Mutating a nanobody against a Christensenella cupin protein

How does a binder grip a surface where a few greasy side chains lie among charged and polar ones? Every polar group it buries gives up water and needs a new partner. That was the problem posed by this site on a cupin domain-containing protein from Christensenella, where strands and loops mixed leucine, isoleucine and methionine with acids and lysines.

The target sequence was: MVRKELIHKTLEKCCDGNGVANIAYWLSDEENSPNLNMVATLSIAPGDSVGDHVHTGEAELYFIQKGEGEYHDNGKTYTVVPGDVVMCYDGDSHGIISTGSEDLVFHAVIVAS

The starting binder, a nanobody of 124 residues, was: EVQLVESGGGLVRAGGSLRLSCAASLRTVGYRNYQIGWFRQDPGKEREFVAAIRKNNGPTSYPDSVKGRFTISKDNARNAVYLQMNNLKPEDTAVYYCAVAPFWSRSAAGYEYWGQGTQVTVSS

All structures and binding effects here were computed rather than measured, and they could be mistaken. Residues are numbered sequentially along each chain, without an antibody numbering scheme. Each round mutated the working design, meaning the best so far, within its binding loops, CDR1, CDR2 and CDR3.

1. We begin with V29I/A109K. The binder's Val29, in CDR1, shared a backbone hydrogen bond with target Asp29, while Ala109 in CDR3 grazed target Glu12 and Lys13. Carrying both mutations, the binder formed a weaker predicted interaction than the starting design, which was kept. Ile29 preserved the backbone bond, Lys109 lay against target Glu12, and binder Arg32 gained a salt bridge to target Asp29. These apparent gains did not explain the decline.

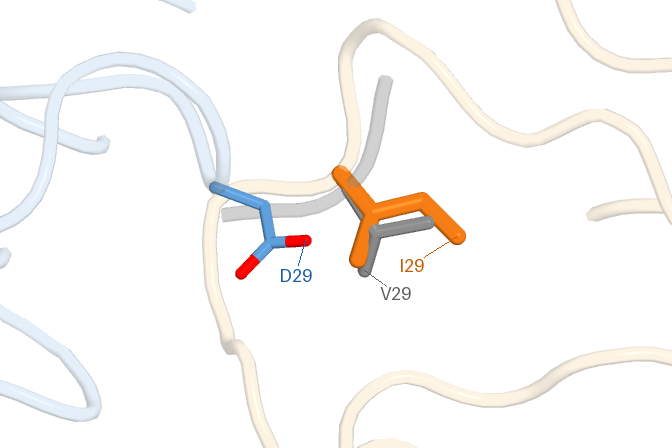
V29I is shown beside target Asp29, with the old side chain gray, the new one orange and target residues blue. These views use one predicted model apiece and draw its polar contacts as dashes; the text goes by what most predictions agree on, which may be fewer bonds.

2. Next came Y31W/E112K. In CDR1, the binder's Tyr31 rested against target Asn37, Met38, Glu58 and Ile110, and hydrogen-bonded to that glutamate. Glu112 in CDR3 only skimmed target Lys9, Thr10 and Leu11. The binder with this pair was expected to bind far less avidly than the working design. No reliable bound arrangement emerged, and either the larger ring or the reversed charge could have been responsible.

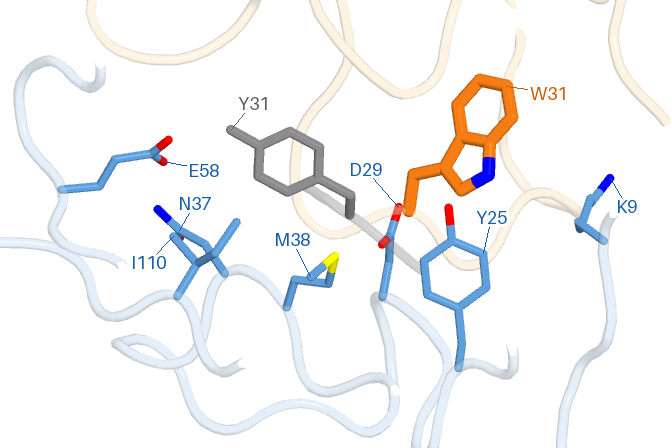
Y31W is overlaid on the earlier pose, near target Asn37, Met38, Glu58 and Ile110.

3. Y31D changed that tyrosine alone, replacing the ring that met target Met38, Ile110 and Glu58 with a short acid. For the complex, this was modelled as a strongly affinity-reducing change. The binder could not be placed with confidence. Aspartate plausibly gave up nonpolar contact while bringing negative charge toward an acidic surface.

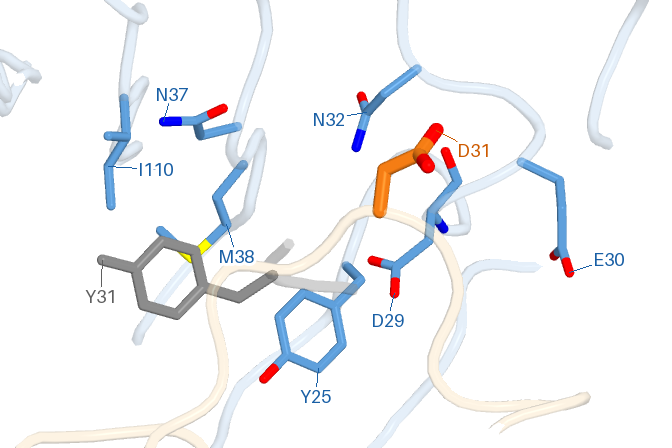
Y31D is overlaid on the earlier pose, near target Tyr25, Asn37, Met38 and Ile110.

4. R32T/S105R involved two loops. The binder's Arg32, in CDR1, hydrogen-bonded to the backbone of target Asp29, Asn32, Ser33, Pro34 and Leu36, and its own backbone paired with that of target Asn37. Ser105 in CDR3 hydrogen-bonded to target Asp16. Due to these mutations, the predicted interaction was severely undermined. There was no trustworthy structure to inspect, and with two hydrogen-bonding side chains replaced together, the blame could not be divided.

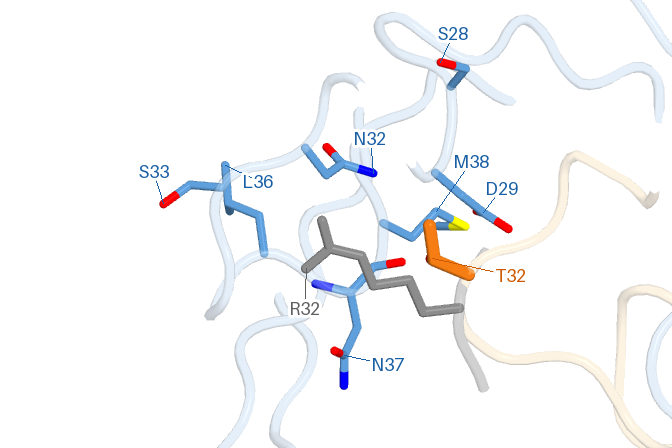
R32T is overlaid on the earlier pose, near target Asp29, Asn32, Ser33, Leu36 and Asn37.

5. W104R replaced a CDR3 tryptophan that lay against target Cys15 and Asp16 and shared a backbone hydrogen bond with the cysteine. Adding it to the binder was predicted to make binding much weaker. The new contacts were uncertain. Although arginine might seem a natural partner for the aspartate, the broad indole ring probably supplied packing or loop support that a flexible chain could not.

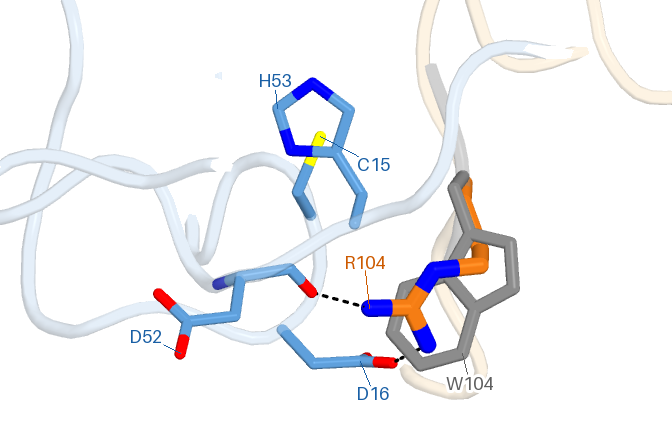
W104R is shown with target Cys15, Asp16, Asp52 and His53.

6. R32V changed only the binder arginine that bonded along the target's loop backbone between Asp29 and Leu36. In this variant, the computed bond with the target was far weaker than in the working design. No dependable pose was found. Arginine can reach several carbonyl oxygens at once, and neither valine nor the earlier threonine has the length or the donors to do so, which likely explained the loss.

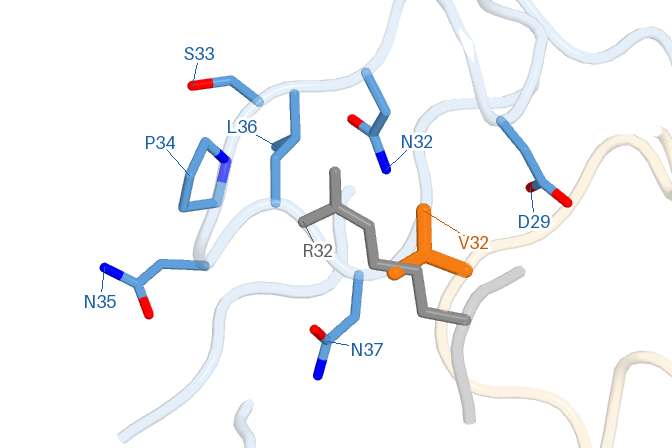
R32V is shown with target Asp29, Asn32, Ser33, Pro34 and Leu36.

7. Then came N57L/F103I. The binder's Asn57, in CDR2, brushed target Thr56 and Gly57, while Phe103 in CDR3 sat among target Leu11, Cys14, Cys15, Ile23 and Met38. Carrying this pair, the binder formed a predicted interaction that roughly matched that of the working design, which stayed in place. Ile103 kept only target Leu11 and Cys14, and binder Val29 lost its backbone bond. However, Leu57 settled against target Thr56, binder Ser107 and Ala109 met target Lys13 and Glu12 respectively, and binder Glu112 formed a salt bridge with target Lys9. Gains and losses may have cancelled.

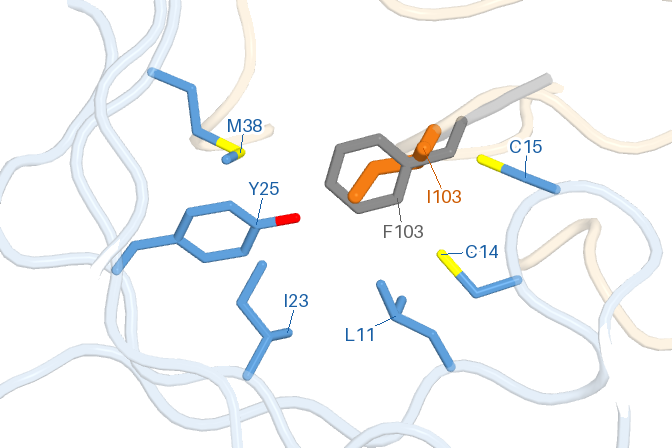
F103I is shown with target Leu11, Cys14, Cys15, Ile23 and Met38.

8. N33W put a large ring in place of the CDR1 asparagine that hydrogen-bonded to target Glu58. The binder with N33W was expected to bind much less avidly than the working design. Its position on the target was unresolved, but tryptophan was probably too bulky to reproduce a compact polar contact.

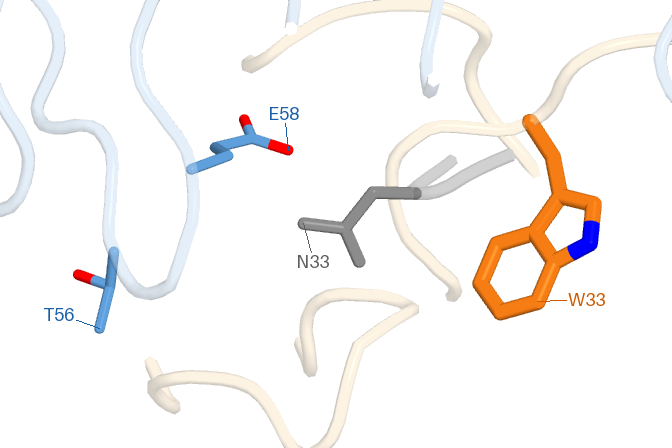
N33W is overlaid on the earlier pose, near target Thr56 and Glu58.

9. G58K gave a long, charged side chain to a CDR2 glycine that scarcely reached target Thr56. The calculation made this a sharply affinity-reducing change. No convincing complex emerged, and so faint an original contact did not explain the result. The loop may have needed glycine's small size or its unusual backbone angles.

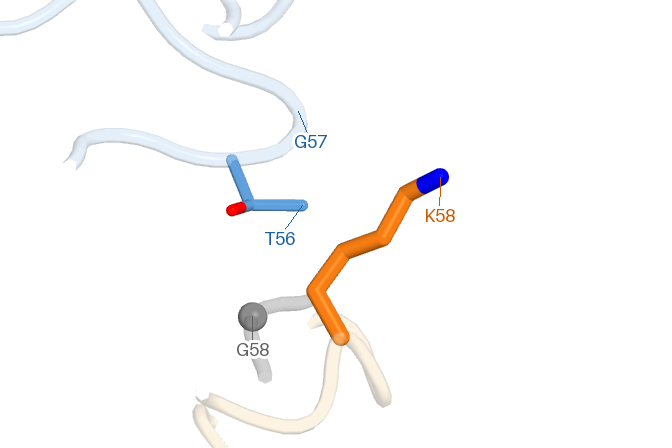
G58K is shown with target Thr56 and Gly57.

10. N33R placed a positive charge where the binder's Asn33 hydrogen-bonded to target Glu58. Due to this mutation, the modelled interaction was badly undermined. No salt bridge could be established, since the pose was unreliable. Taken with N33W, the result suggested that fit mattered more here than complementary charge.

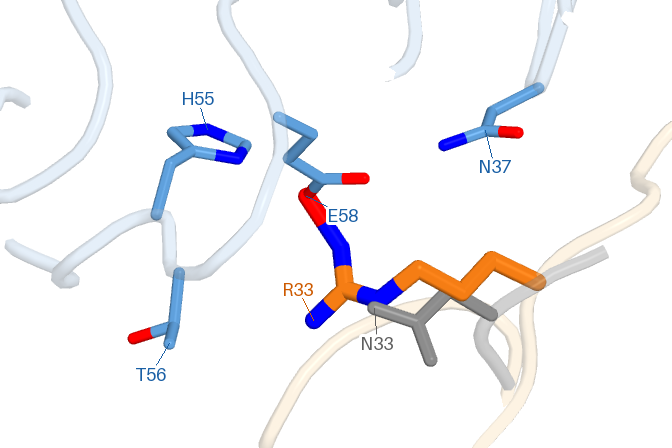
N33R is shown with target Asn37, His55, Thr56 and Glu58.

11. R27I/S107P altered two light contacts, that of CDR1 Arg27 with target Glu30 and that of CDR3 Ser107 with target Lys13 and Asp16. Adding the pair was predicted to make binding far weaker. The bound geometry remained uncertain. Removing a positive charge near an acid could have hurt, as could constraining the loop with proline.

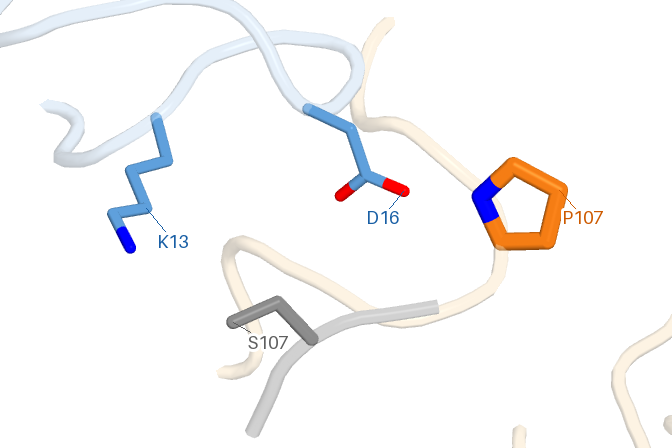
S107P is overlaid on the earlier pose, near target Lys13 and Asp16.

12. S107A simply removed the hydroxyl from that binder serine, at the edge of target Lys13 and Asp16. In this variant, the predicted bond with the target was weaker than in the working design. Ala107 retained only a glancing contact with target Asp16, while binder Glu112 gained a salt bridge to target Lys9. The contacts offered no clear cause, though the hydroxyl, also absent in proline, may have helped organize the loop.

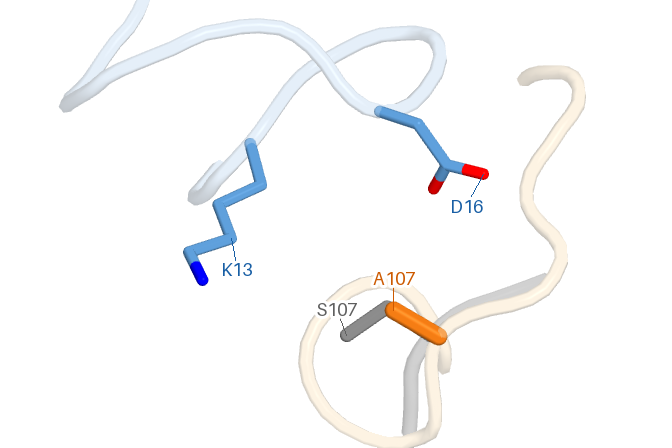
S107A is shown with target Lys13 and Asp16.

13. P59G/A109G introduced glycines at CDR2 Pro59, which brushed target Thr56, and CDR3 Ala109, which grazed target Glu12 and Lys13. Carrying both, the binder formed a stronger predicted interaction, and this variant became the working design. Gly59 made no lasting contact, whereas Gly109 formed a backbone-to-backbone hydrogen bond with target Glu12. CDR1 adjusted too: Arg27 paired with the backbone of target Glu30, Arg32 gained a salt bridge to target Asp29, and Tyr31 exchanged target Asn37 and Glu58 for Tyr25. Greater backbone freedom may have let the loops settle, though neither mutation could be credited alone.

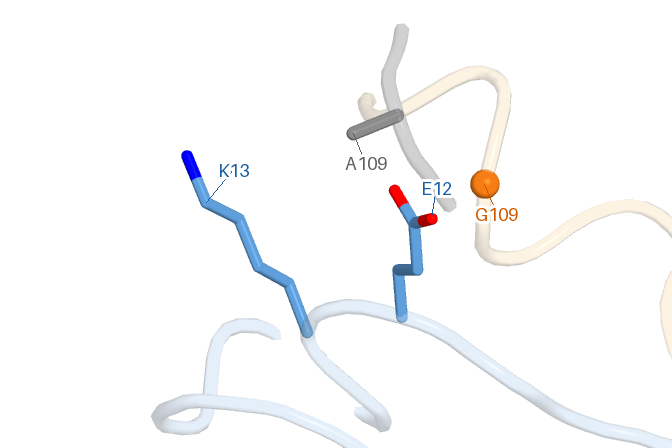
A109G is shown with target Glu12 and Lys13.

14. On that new background, P102V replaced the CDR3 proline resting on target Leu11. The binder with P102V was expected to bind far less avidly than the working design. It had no well-defined placement. Since valine is also nonpolar and similar in size, the likely loss was the backbone shape imposed by proline's ring.

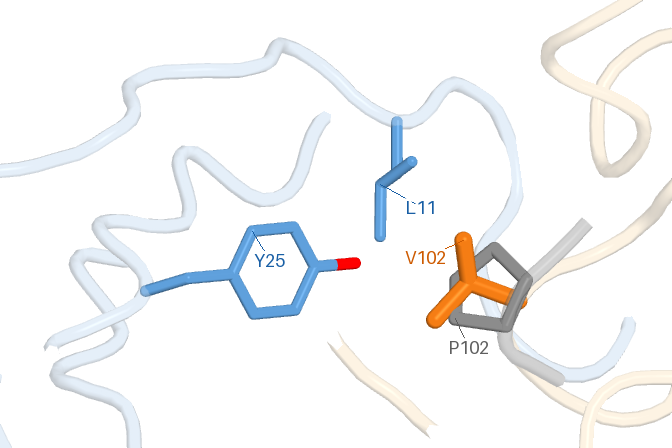
P102V is shown with target Leu11 and Tyr25.

15. S107D/E112L moved an acid within CDR3. By now the binder's Ser107 lay against target Lys13, and its Glu112 contacted target Lys9, Leu11 and Tyr25, hydrogen-bonding to the tyrosine. For the complex, this was computed to be a heavily affinity-reducing change. No credible pose was available to separate the causes. Leucine could not keep that hydrogen bond, and the new aspartate may have been repelled by target Asp16.

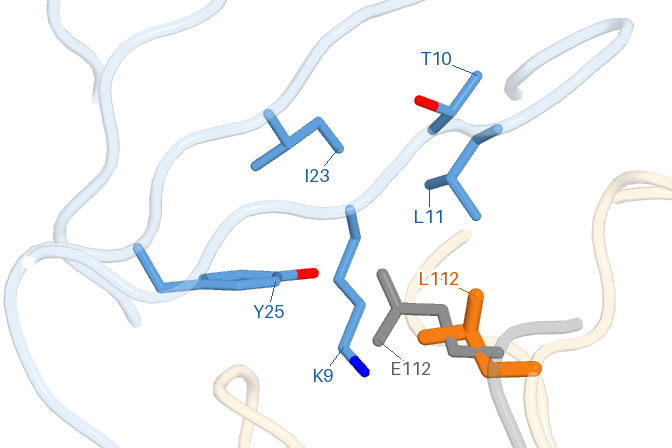
E112L is shown with target Lys9, Leu11 and Tyr25.

16. G110A added a methyl group to a CDR3 glycine in faint contact with target Leu11 and Glu12. Due to this mutation, the predicted interaction was undermined. Ala110 gained a backbone hydrogen bond with target Glu12 and binder Arg27 leaned on target Glu30, but binder Arg32 lost its bond to the backbone of target Leu36. These mixed changes left the cause open, although the methyl may have strained the loop.

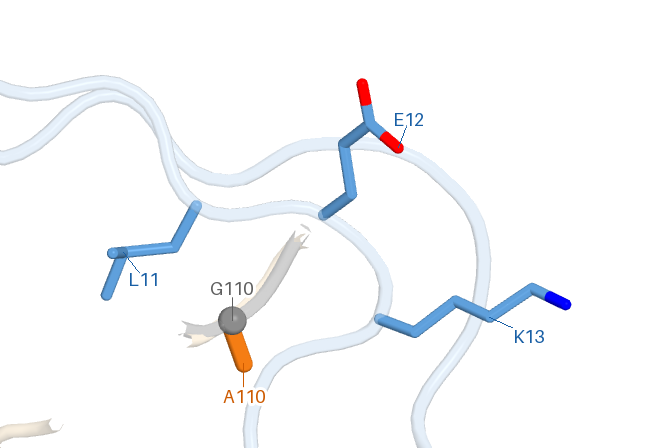
G110A is shown with target Leu11, Glu12 and Lys13.

17. T28G removed a CDR1 side chain that only skimmed target Ile7, Ser28 and Glu30. Adding this mutation was predicted to make binding tighter, and it joined the working design. The backbone of Gly28 hydrogen-bonded to target Asp29 and Glu30, while those of binder Val29 and Arg106 gained bonds to target Asp29 and Asp16 respectively. In exchange, binder Arg27 lost its backbone pairing, and binder Arg32 lost its salt bridge and its bond to target Leu36. Shedding the branched threonine probably let the main chain approach the acidic loop.

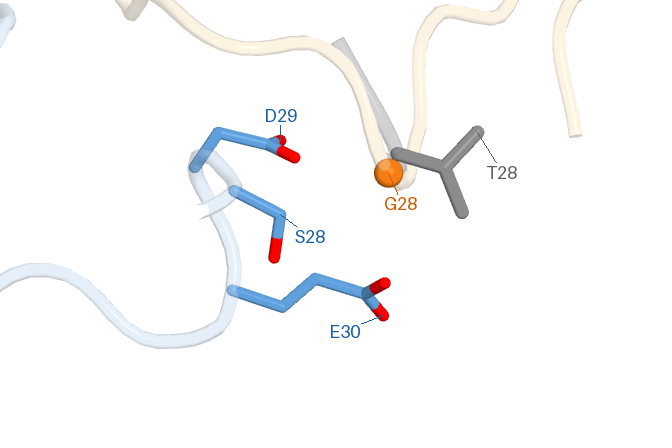
T28G is shown with target Ser28, Asp29 and Glu30.

18. N57L/P102F changed the binder's Asn57, now resting against target Thr56, and its Pro102, still on target Leu11. In this variant, the modelled bond with the target was much weaker than in the working design. No new contacts could be assigned reliably. Suspicion fell on losing the proline, since P102V had been damaging alone and N57L had been tolerated in another pairing, but this round did not isolate it.

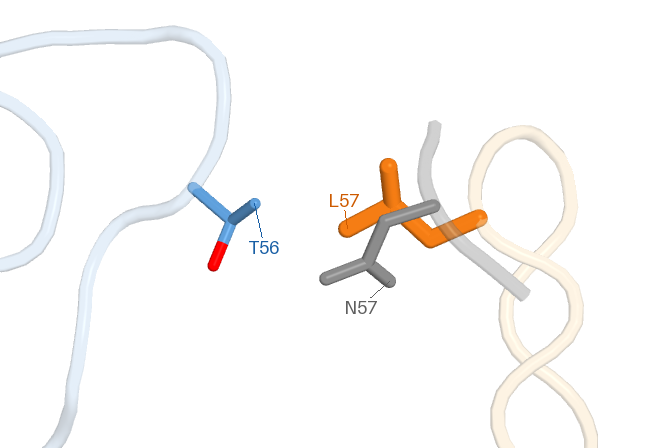
N57L is shown with target Thr56.

The best design overall came from round 17 and carried T28G/P59G/A109G. It was predicted to bind far better than the start, with moderate confidence in the modelled interface.

Its sequence was: EVQLVESGGGLVRAGGSLRLSCAASLRGVGYRNYQIGWFRQDPGKEREFVAAIRKNNGGTSYPDSVKGRFTISKDNARNAVYLQMNNLKPEDTAVYYCAVAPFWSRSAGGYEYWGQGTQVTVSS

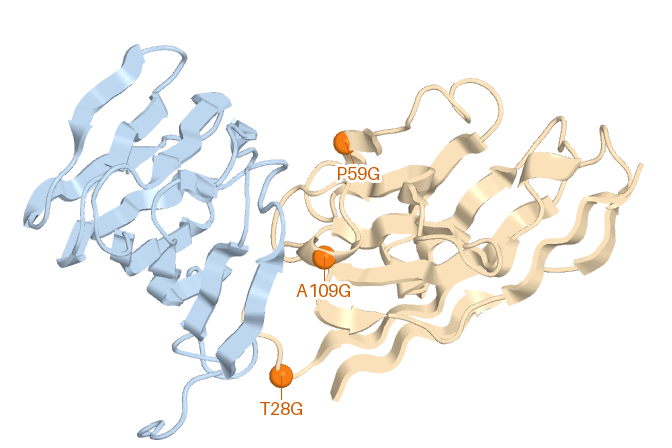
The final complex is shown with the target pale blue, the binder pale orange and the positions that differ from the start as orange spheres.

So what did this target want? In CDR1, the predictions favored tyrosine at 31 against target Tyr25 and Met38, arginine at 32 to bond along the target's loop backbone, and a compact asparagine at 33 facing target Glu58. In CDR3, they favored proline at 102 on target Leu11 and tryptophan at 104 beside target Cys15 and Asp16. Between these, Phe103 covered the nonpolar patch, although isoleucine was tolerated in one pairing. Serine was preferred at binder position 107, and binder Glu112 offered target Tyr25 a polar partner, though it was never mutated alone.

Around those anchors, the predictions favored glycine: introduced at binder position 28, introduced jointly at 59 and 109, and retained at 58 and 110. At 28, 109 and 110, the binder's main chain itself hydrogen-bonded to the target. The predictions argued against shortening the binder's Tyr31 or Arg32, enlarging its Asn33 or Gly58, replacing its Pro102, or installing arginine merely because a target acid lay nearby.